# Reading the interface between a nanobody and EndoA

An aspartate on a strand of the mRNA interferase EndoA, from Eubacteriales, sat between a hydrophobic patch and a charged helix in the modelled binding site. Nothing here was measured experimentally: all structures and binding effects were computational predictions.

Target sequence: MEMELKKYDIVIADFGEDEFAGEQAGVRPCVIIQNNTGNKHSCTTIVMALTTKIKKLRQPTHFLLIPGSDNGLRQESMVLGECIRQISKERIIGKIGSVENTDDRSEIKRVYNANFGED

Starting nanobody (VHH): QVQLVESGGGLVQAGGSLKVSCAASGRTSSIEIVAWFRQAPGKEREFVSGITRAGYITYADSVKGRFTISRDNTKNTVSLQMDSLKPEDTAVYYCAARERRTGSILNERLYNYWGQGTQVTVSS

Backbone model:
């Protein structure tokens, strides 16, 4: 059975073992940032990883996302704009919520743009 | 070996509430996900809700907002609080557990251990 994925969904994904230093690993929440045409038609999607290790709050690629009834998070989680990955949909264990708050969505876009945005 | 025993099923009027519980015994330390599935008469068994060892929760769209899954690690029990029940929620509810971390939480084929089921009947 295939779960429907949309941009801004919060999903739990298995990133595998920690084989290389600095890469995100293990089972963790992440936010879907791929457009919905891609989410509908591709076997892969694009995510930003979340971490409960709250560090470097002032780093421009970080956004502290607060648990809410919409997003399904259990605790405060840092959205890591520098941790963008293409993943197979088969890595996705389940959807736990979606970012519905427009301010939170704007912050997610900001941290993406902090990496790749205007020169 | 893991054994799962459901309890708490019964008959309730539409709009009412019911709580079902799943007690796990045996070698429970290897369990990564516990989930509830249900099967209505004449229908395929379907995912209802599941909880990972880390505590992340997934709900089927049809029950989201009405059902609440919870876990009590001291009693090795996973419960499903069912509110605002509808006749279409009538089914046998099965507790299932799996050791596998990966793969969709919805995929019943990945679940190693199953309870006997408990009947929930919602009358109009």
């Amino acid at each position: 059975m295939e779960m429907e994925l949309k941009k801004y969904d919060i999903v739990i994904a298995d990133f595998g073992e920690d084989e290389f230093a600095g890469e995100q690993a293990g089972v963790r929440p992440c936010v879907i940032i791929q457009n919905n045409t891609g989410n509908k038609h591709s076997c892969t999607t694009i995510v930003m990883a979340l971490t409960t290790k709250i560090k470097k709050l002032r780093q421009p690629t970080h956004f502290l996302l607060i648990p809410g009834s919409d997003n399904g998070l259990r605790q405060e989680s840092m959205v890591l704009g520098e941790c963008i990955r293409q993943i197979s949909k088969e890595r996705i264990i389940g959807k736990i919520g979606s970012v519905e708050n427009t301010d939170d969505r704007s912050e997610i876009k900001r941290v993406y743009n902090a990496n790749f945005g205007e020169d | 070996q893991v054994q799962l025993v459901e309890s708490g099923g019964g008959l309730v009027q539409a709009g009412g509430s019911l709580k079902v519980s799943c007690a796990a015994s045996g070698r429970t330390s290897s369990i990564e996900i516990v989930a509830w599935f249900r099967q209505a008469p004449g229908k395929e068994r379907e995912f209802v809700s599941g909880i990972t060892r880390a505590g992340y929760i997934t709900y089927a769209d049809s029950v989201k907002g009405r059902f609440t899954i919870s876990r009590d690690n001291t009693k090795n029990t996973v419960s499903l609080q069912m509110d605002s029940l509808k006749p279409e929620d009538t089914a046998v509810y099965y507790c299932a557990a799996r050791e596998r971390r990966t793969g969709s939480i919805l995929n019943e084929r990945l679940y190693n251990y199953w309870g006997q089921g408990t009947q929930v009947t919602v009358s109009s």

Numbering ran sequentially along each chain, without an antibody scheme. That aspartate, the target's Asp14, met the binder's CDR3 loop, which also paired backbones with target Ile93. CDR2 lay against target Ile12, Pro29 and Ile96. Each round made substitutions in the baseline, the best binder up to that point.

## The CDR3 backbone and the CDR2 patch

Round 1 made G103D and S104G in CDR3, where both original residues brushed target Ile92 and Ile93, and Gly103 also neared target Glu90. Should the binder carry this pair, the prediction ran, its affinity would fall steeply. No reliable pose emerged. Aspartate may have been repelled by Glu90, while the new glycine may have loosened the loop.

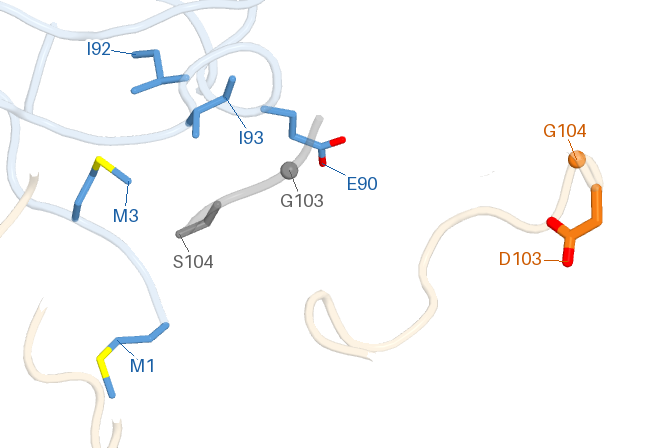
G103D and S104G are overlaid on the earlier pose near target Glu90, Ile92 and Ile93, with old side chains gray, new ones orange and target residues blue. Dashes in these pictures mark polar contacts in a single prediction; some don't hold up in repeat predictions, and the text doesn't count them.

Round 2 combined Y56F, I57V and G103R. Tyr56 had rested on target Ile12, Pro29 and Ile96, Ile57 had grazed target Lys95 and Ile96, and Gly103 lay near target Glu90. In a word, the forecast was worse, and greatly so. The binder could not be placed confidently. Arginine's charge should have suited Glu90, so bulk was one suspect, though the CDR2 changes could also have mattered.

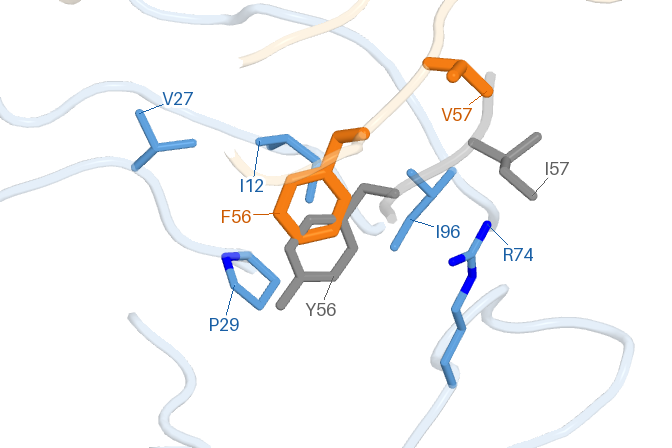
Y56F and I57V are shown with target Ile12, Val27, Pro29, Arg74 and Ile96.

Round 3 tried I57P, T102V and S104T. Thr102 had leaned on target Asp14, while Ile57 and Ser104 made only glancing contacts. The predicted interaction suffered badly, leaving no trustworthy pose. Valine offered Asp14 no hydroxyl, and proline might have distorted CDR2.

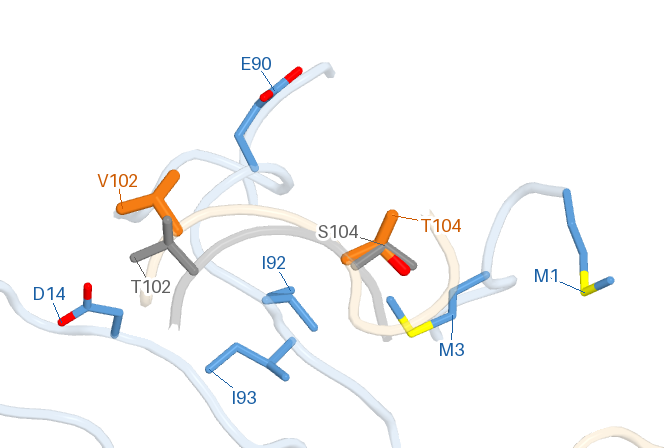
T102V and S104T appear with target Asp14, Glu90, Ile92 and Ile93.

Round 4 brought Y56V, R101E and G103E, altering the tyrosine on the hydrophobic patch, the arginine salt-bridged to target Asp14 and the glycine near target Glu90. Against the baseline, computed affinity was far lower. No convincing complex formed, plausibly because the new carboxylates faced an already acidic surface.

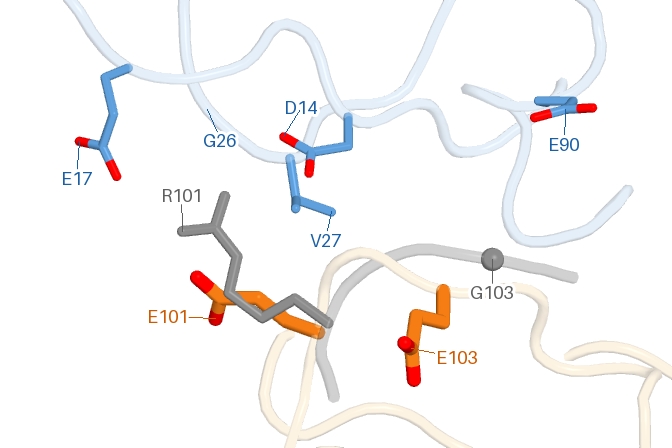
R101E and G103E are overlaid on the earlier pose beside target Asp14, Glu17 and Glu90.

## Around the target's Asp14 and Arg74

Round 5 paired A54E with T102S. Ala54 in CDR2 had just reached target Arg74, and Thr102 had pressed against target Asp14. With these substitutions, affinity was predicted to rise, and the variant became the baseline. Glu54 packed against target Val27, and Ser102 hydrogen-bonded to Asp14. Binder Tyr56 traded target Ile96 for Val27, Arg101 added packing on Asp14, and Gly103 gained a backbone hydrogen bond with target Glu90. The smaller serine may have let CDR3 settle, but neither substitution was tested alone.

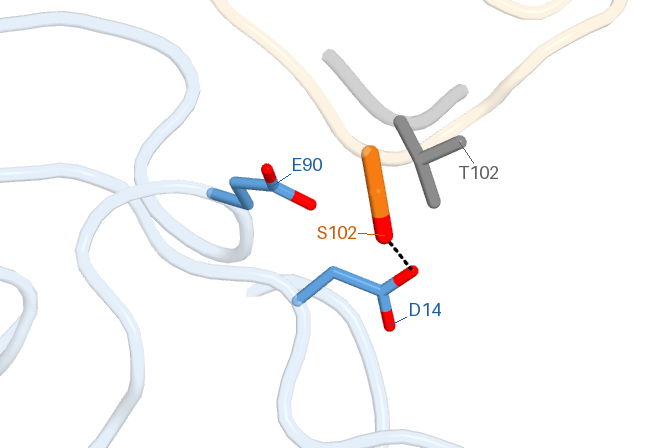
T102S is shown with target Asp14 and Glu90.

Round 6 introduced Y56S and R101H. Tyr56 now covered target Ile12, Val27 and Pro29, and Arg101 still bridged to target Asp14. The computed verdict was worse, by a wide margin, with no dependable pose. Serine probably left the patch uncovered, and histidine lacked arginine's reach and reliable charge.

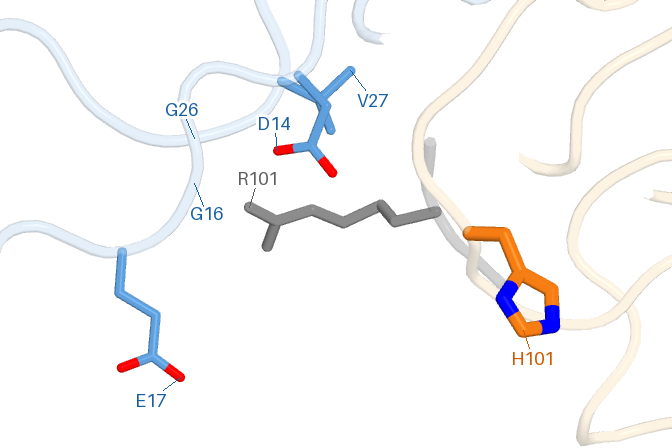
R101H appears with target Asp14, Gly16, Glu17 and Val27.

Round 7 made I57L, L106M and N107R. Ile57 had skimmed target Arg74 and Ile96, while Leu106 and Asn107 in CDR3 only brushed target Met1. The modelled interaction benefited, and all three were carried forward. Leu57 packed against Arg74, Met106 against Met1, and Arg107 formed a salt bridge with target Glu90. Each turned a marginal contact into a definite one, so any could have contributed.

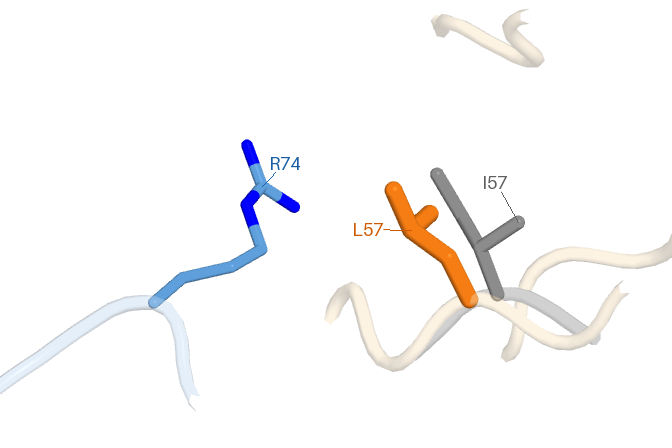
I57L is shown beside target Arg74.

## The hydrophobic patch and the Glu90 edge

Round 8 tested Y56M and T58A in CDR2. Tyr56 had spanned target Ile12, Val27, Arg28 and Pro29, and Thr58 had lightly touched target Gly94 through Ile96. This variant's expected affinity was much lower than the baseline's. Met56 kept Ile12 but shifted toward Gly94 and Ile96, and Ala58 made no lasting contact. Binder Ser104 gained a backbone bond with target Ile92, which apparently could not offset the lost packing.

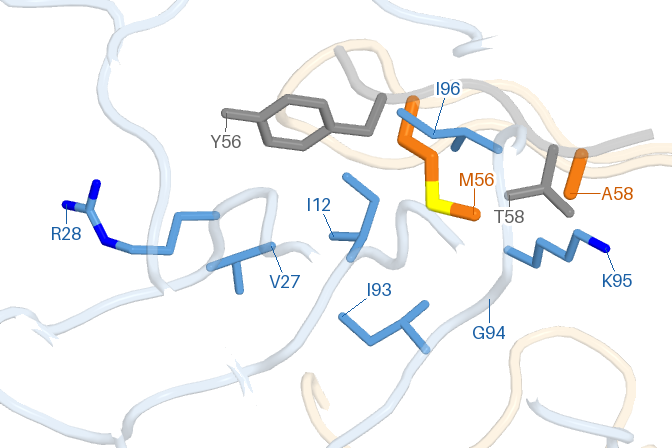
Y56M and T58A appear with target Ile12, Val27, Arg28 and Ile93 through Ile96.

Round 9 combined G55N, G103N and R107K. The glycines had used their backbones to bond with target Arg74 and Glu90 respectively, and Arg107 had bridged to Glu90. A binder carrying these was predicted to lose much of its affinity, and its pose became uncertain. Lysine preserved the charge, so crowding at the former glycines was a reasonable suspicion.

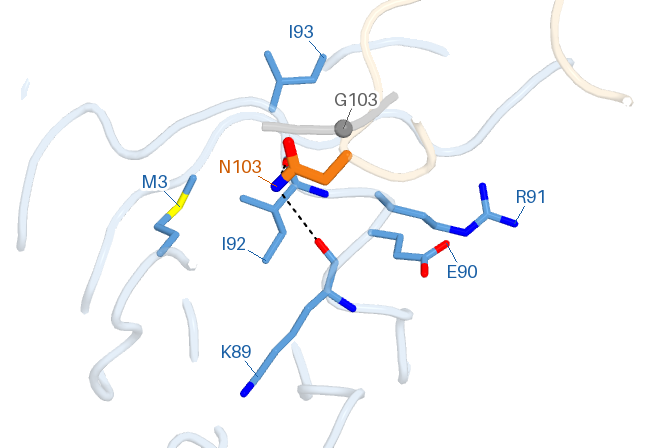
G103N is shown with target Met3 and Lys89 through Ile93.

Round 10 applied G103V and R107E to the binder residues that held target Glu90 by backbone and by charge. One word summed up the prediction: worse, and severely so. No credible pose remained. Glu107 presumably repelled Glu90, and branched valine may have hindered the backbone's approach.

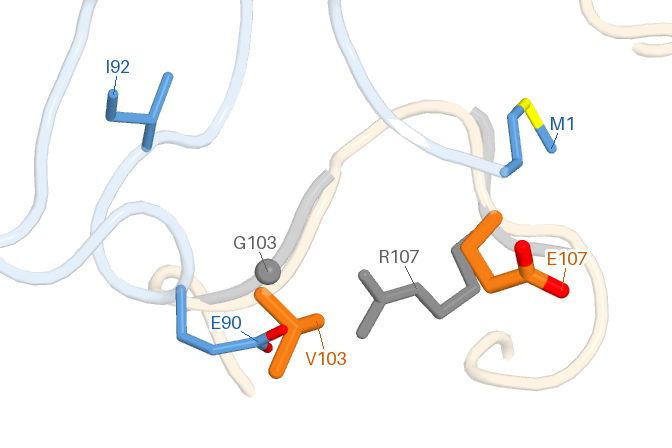
G103V and R107E are overlaid on the earlier pose near target Met1, Glu90 and Ile92.

## Between the target's Asp14 and Ile93

Round 11 made I33V and S102R. Ile33 in CDR1 had grazed target Ile93, and Ser102 had hydrogen-bonded to target Asp14. The predicted interaction suffered. Val33 had no steady contact, and Arg102 formed a salt bridge with Asp14 but sat close to target Arg91. Binder Met106 gained target Met3, while Arg101 lost its bond to the backbone of target Gly16. Repulsion and crowding may have outweighed the new bridge.

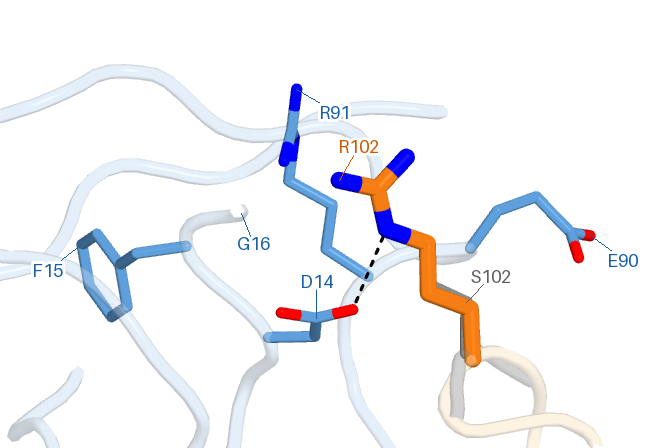
S102R appears with target Asp14, Gly16, Glu90 and Arg91.

Round 12 tried E54P, Y56R and S102T, replacing the glutamate on target Val27, the tyrosine on the patch and the serine bonded to target Asp14. Computed affinity came out far below the baseline's, without a secure pose. Threonine had been tolerated in the starting binder, which pointed suspicion toward proline's rigidity or arginine's charge on a greasy surface.

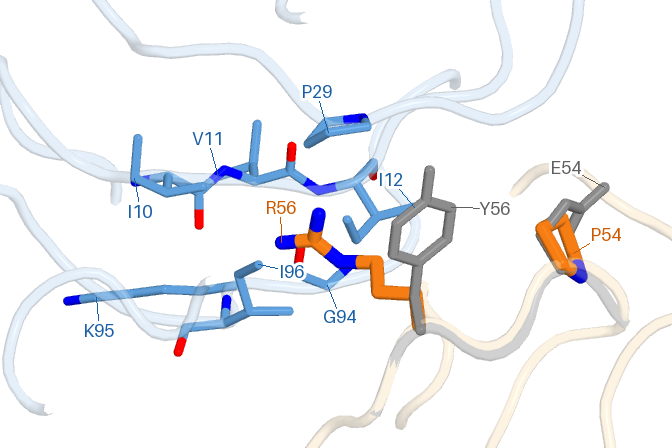
E54P and Y56R are overlaid on the earlier pose near target Ile12, Pro29 and Ile96.

Round 13 paired T28I with T58I. Thr28 in CDR1 had no persistent target contact, and Thr58 only skimmed target Gly94 through Ile96. Given this pair, affinity was expected to rise sharply, and the variant became the baseline. Ile58 packed against target Ile93 and Gly94, and binder Ser104 gained a backbone bond with target Ile92. Ile28 stayed clear of the target, making hydrophobic packing at 58 the likelier explanation, though an unproven one.

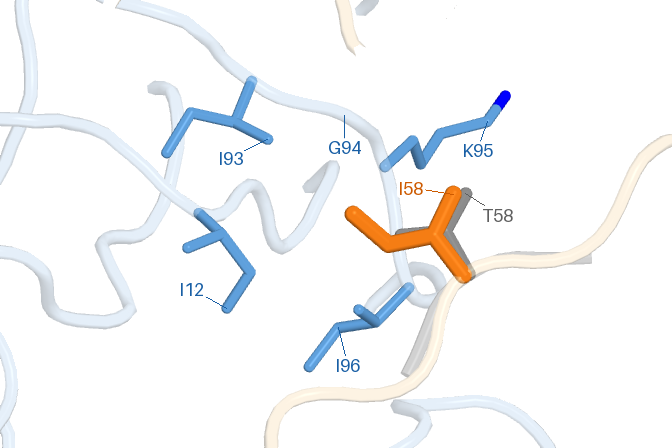
T58I is shown with target Ile12 and Ile93 through Ile96.

Round 14 introduced L57N and R101Y. Leu57 had rested on target Arg74. Arg101 had packed on target Asp14 and Val27, bridged to Asp14 and Glu17, and bonded to the Gly16 backbone. Put briefly, the prediction was much worse. Asn57 hardly reached Arg74, and Tyr101 packed on Asp14, Val27 and target Ile93 without the polar bonds. Binder Tyr56 also lost target Arg28, and Ser104 its backbone bond. Packing seemed a poor replacement for charge.

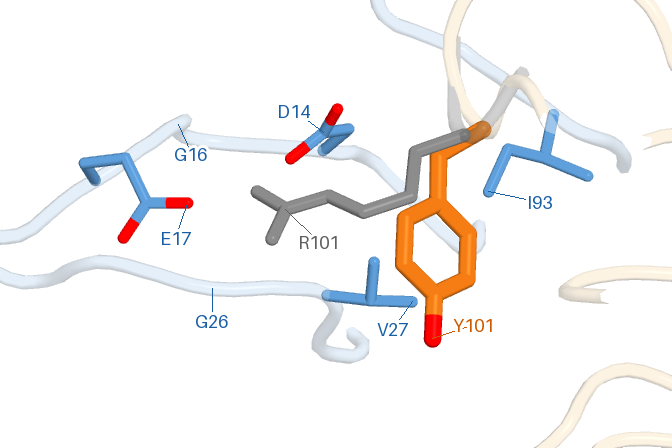
R101Y appears with target Asp14, Gly16, Glu17, Val27 and Ile93.

Round 15 made E54V and R101A, changing Glu54 on target Val27 and the arginine spanning target Asp14 and Glu17. The modelled interaction suffered. Val54 retained Val27, whereas Ala101 kept only packing on Asp14, suggesting that the missing salt bridges were the cost. The contacts did not explain why this drop was milder than in round 14.

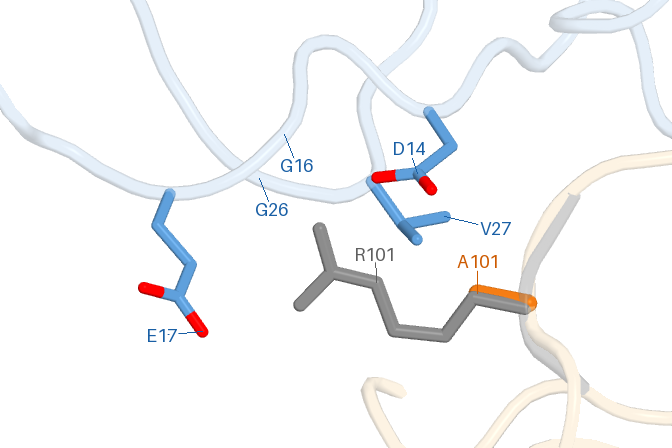
R101A is shown with target Asp14, Gly16, Glu17 and Val27.

Round 16 combined I58N and S102Y. Ile58 had covered target Ile93 and Gly94, and Ser102 had bonded to target Asp14. Relative to the baseline, predicted affinity was far lower. Asn58 exchanged its packing for a hydrogen bond to the backbone of target Lys95, while Tyr102 merely leaned on Asp14. Each position had apparently received the chemistry better suited to the other.

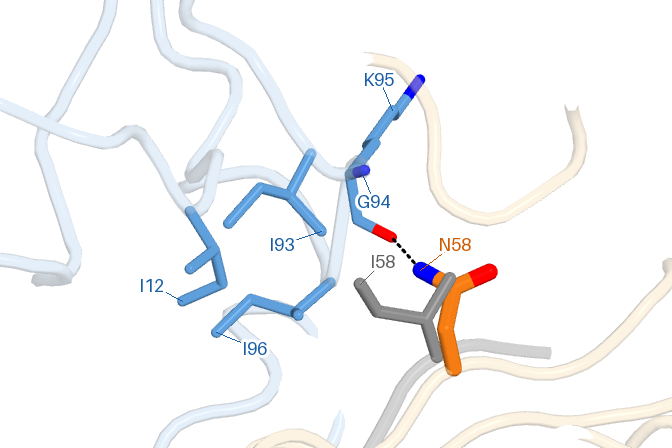
I58N appears with target Ile12 and Ile93 through Ile96.

Round 17 tested S102A and I105K. Ser102 had offered target Asp14 its hydroxyl, and Ile105 had met target Ile93 through both backbone and side chain. Should the binder carry both, affinity was predicted to plunge. No pose could be trusted. Alanine could not supply the hydrogen bond, and lysine probably suited the hydrophobic contact poorly.

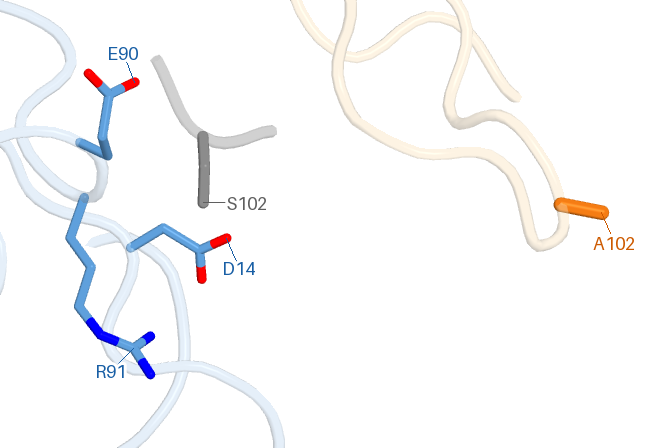
S102A is overlaid on the earlier pose near target Asp14, Glu90 and Arg91.

## The CDR2 turn

Round 18 made T52D and G55S. Thr52 had brushed target Ile93, and the Gly55 backbone had bonded to target Arg74. The computed outcome, in a word, was worse. Ser55 preserved that bond, Asp52 just reached target Val27, and binder Glu54 lost its packing there. The turn may have shifted, although the contacts gave only a partial explanation.

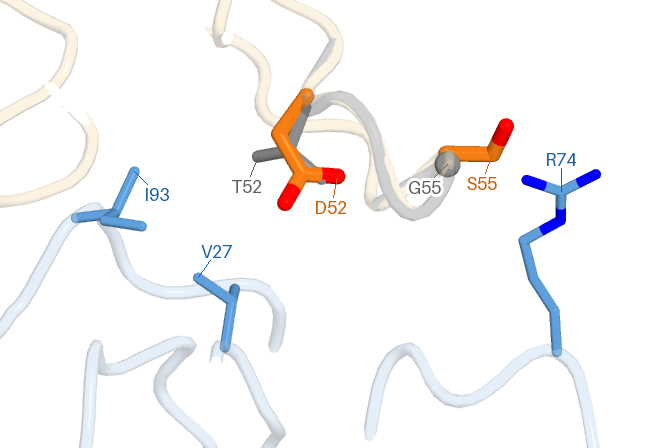
T52D and G55S are shown with target Val27, Arg74 and Ile93.

## What EndoA wanted from a binder

The round 13 design was the best overall, predicted to bind far better than the start through a confidently modelled interface. It carried T28I, A54E, I57L, T58I, T102S, L106M and N107R.

Final sequence: QVQLVESGGGLVQAGGSLKVSCAASGRISSIEIVAWFRQAPGKEREFVSGITREGYLIYADSVKGRFTISRDNTKNTVSLQMDSLKPEDTAVYYCAARERRSGSIMRERLYNYWGQGTQVTVSS

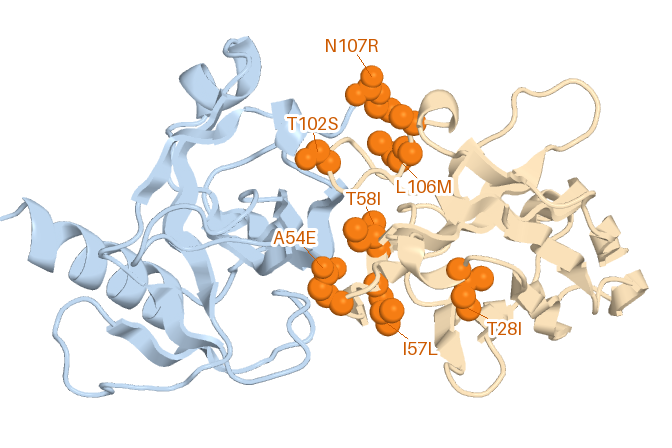
The final complex shows the target in pale blue, the binder in pale orange and the side chains changed from the start as orange spheres.

Because substitutions always came in groups, each preference remained an inference. In CDR3, the predictions favored Arg101 against target Asp14 and Glu17, a small hydrogen-bond donor at 102 facing Asp14, and Arg107 against target Glu90. Binder Gly103, Ser104 and Ile105 paired their backbones with target Glu90, Ile92 and Ile93, with a hydrophobic side chain preferred at 105.

In CDR2, they favored Tyr56 across target Ile12, Val27, Arg28 and Pro29, with aliphatic residues at 57 for target Arg74 and at 58 for target Ile93 and Gly94. Binder Glu54 packed on Val27, Gly55 offered its backbone to Arg74, and framework Lys64 bonded to the backbone of target Ile96.

The predictions argued against side chains at binder positions 55 and 103, acids at 101 or 107, bulk at 102, polar residues at 58, and replacing Tyr56 or Arg101.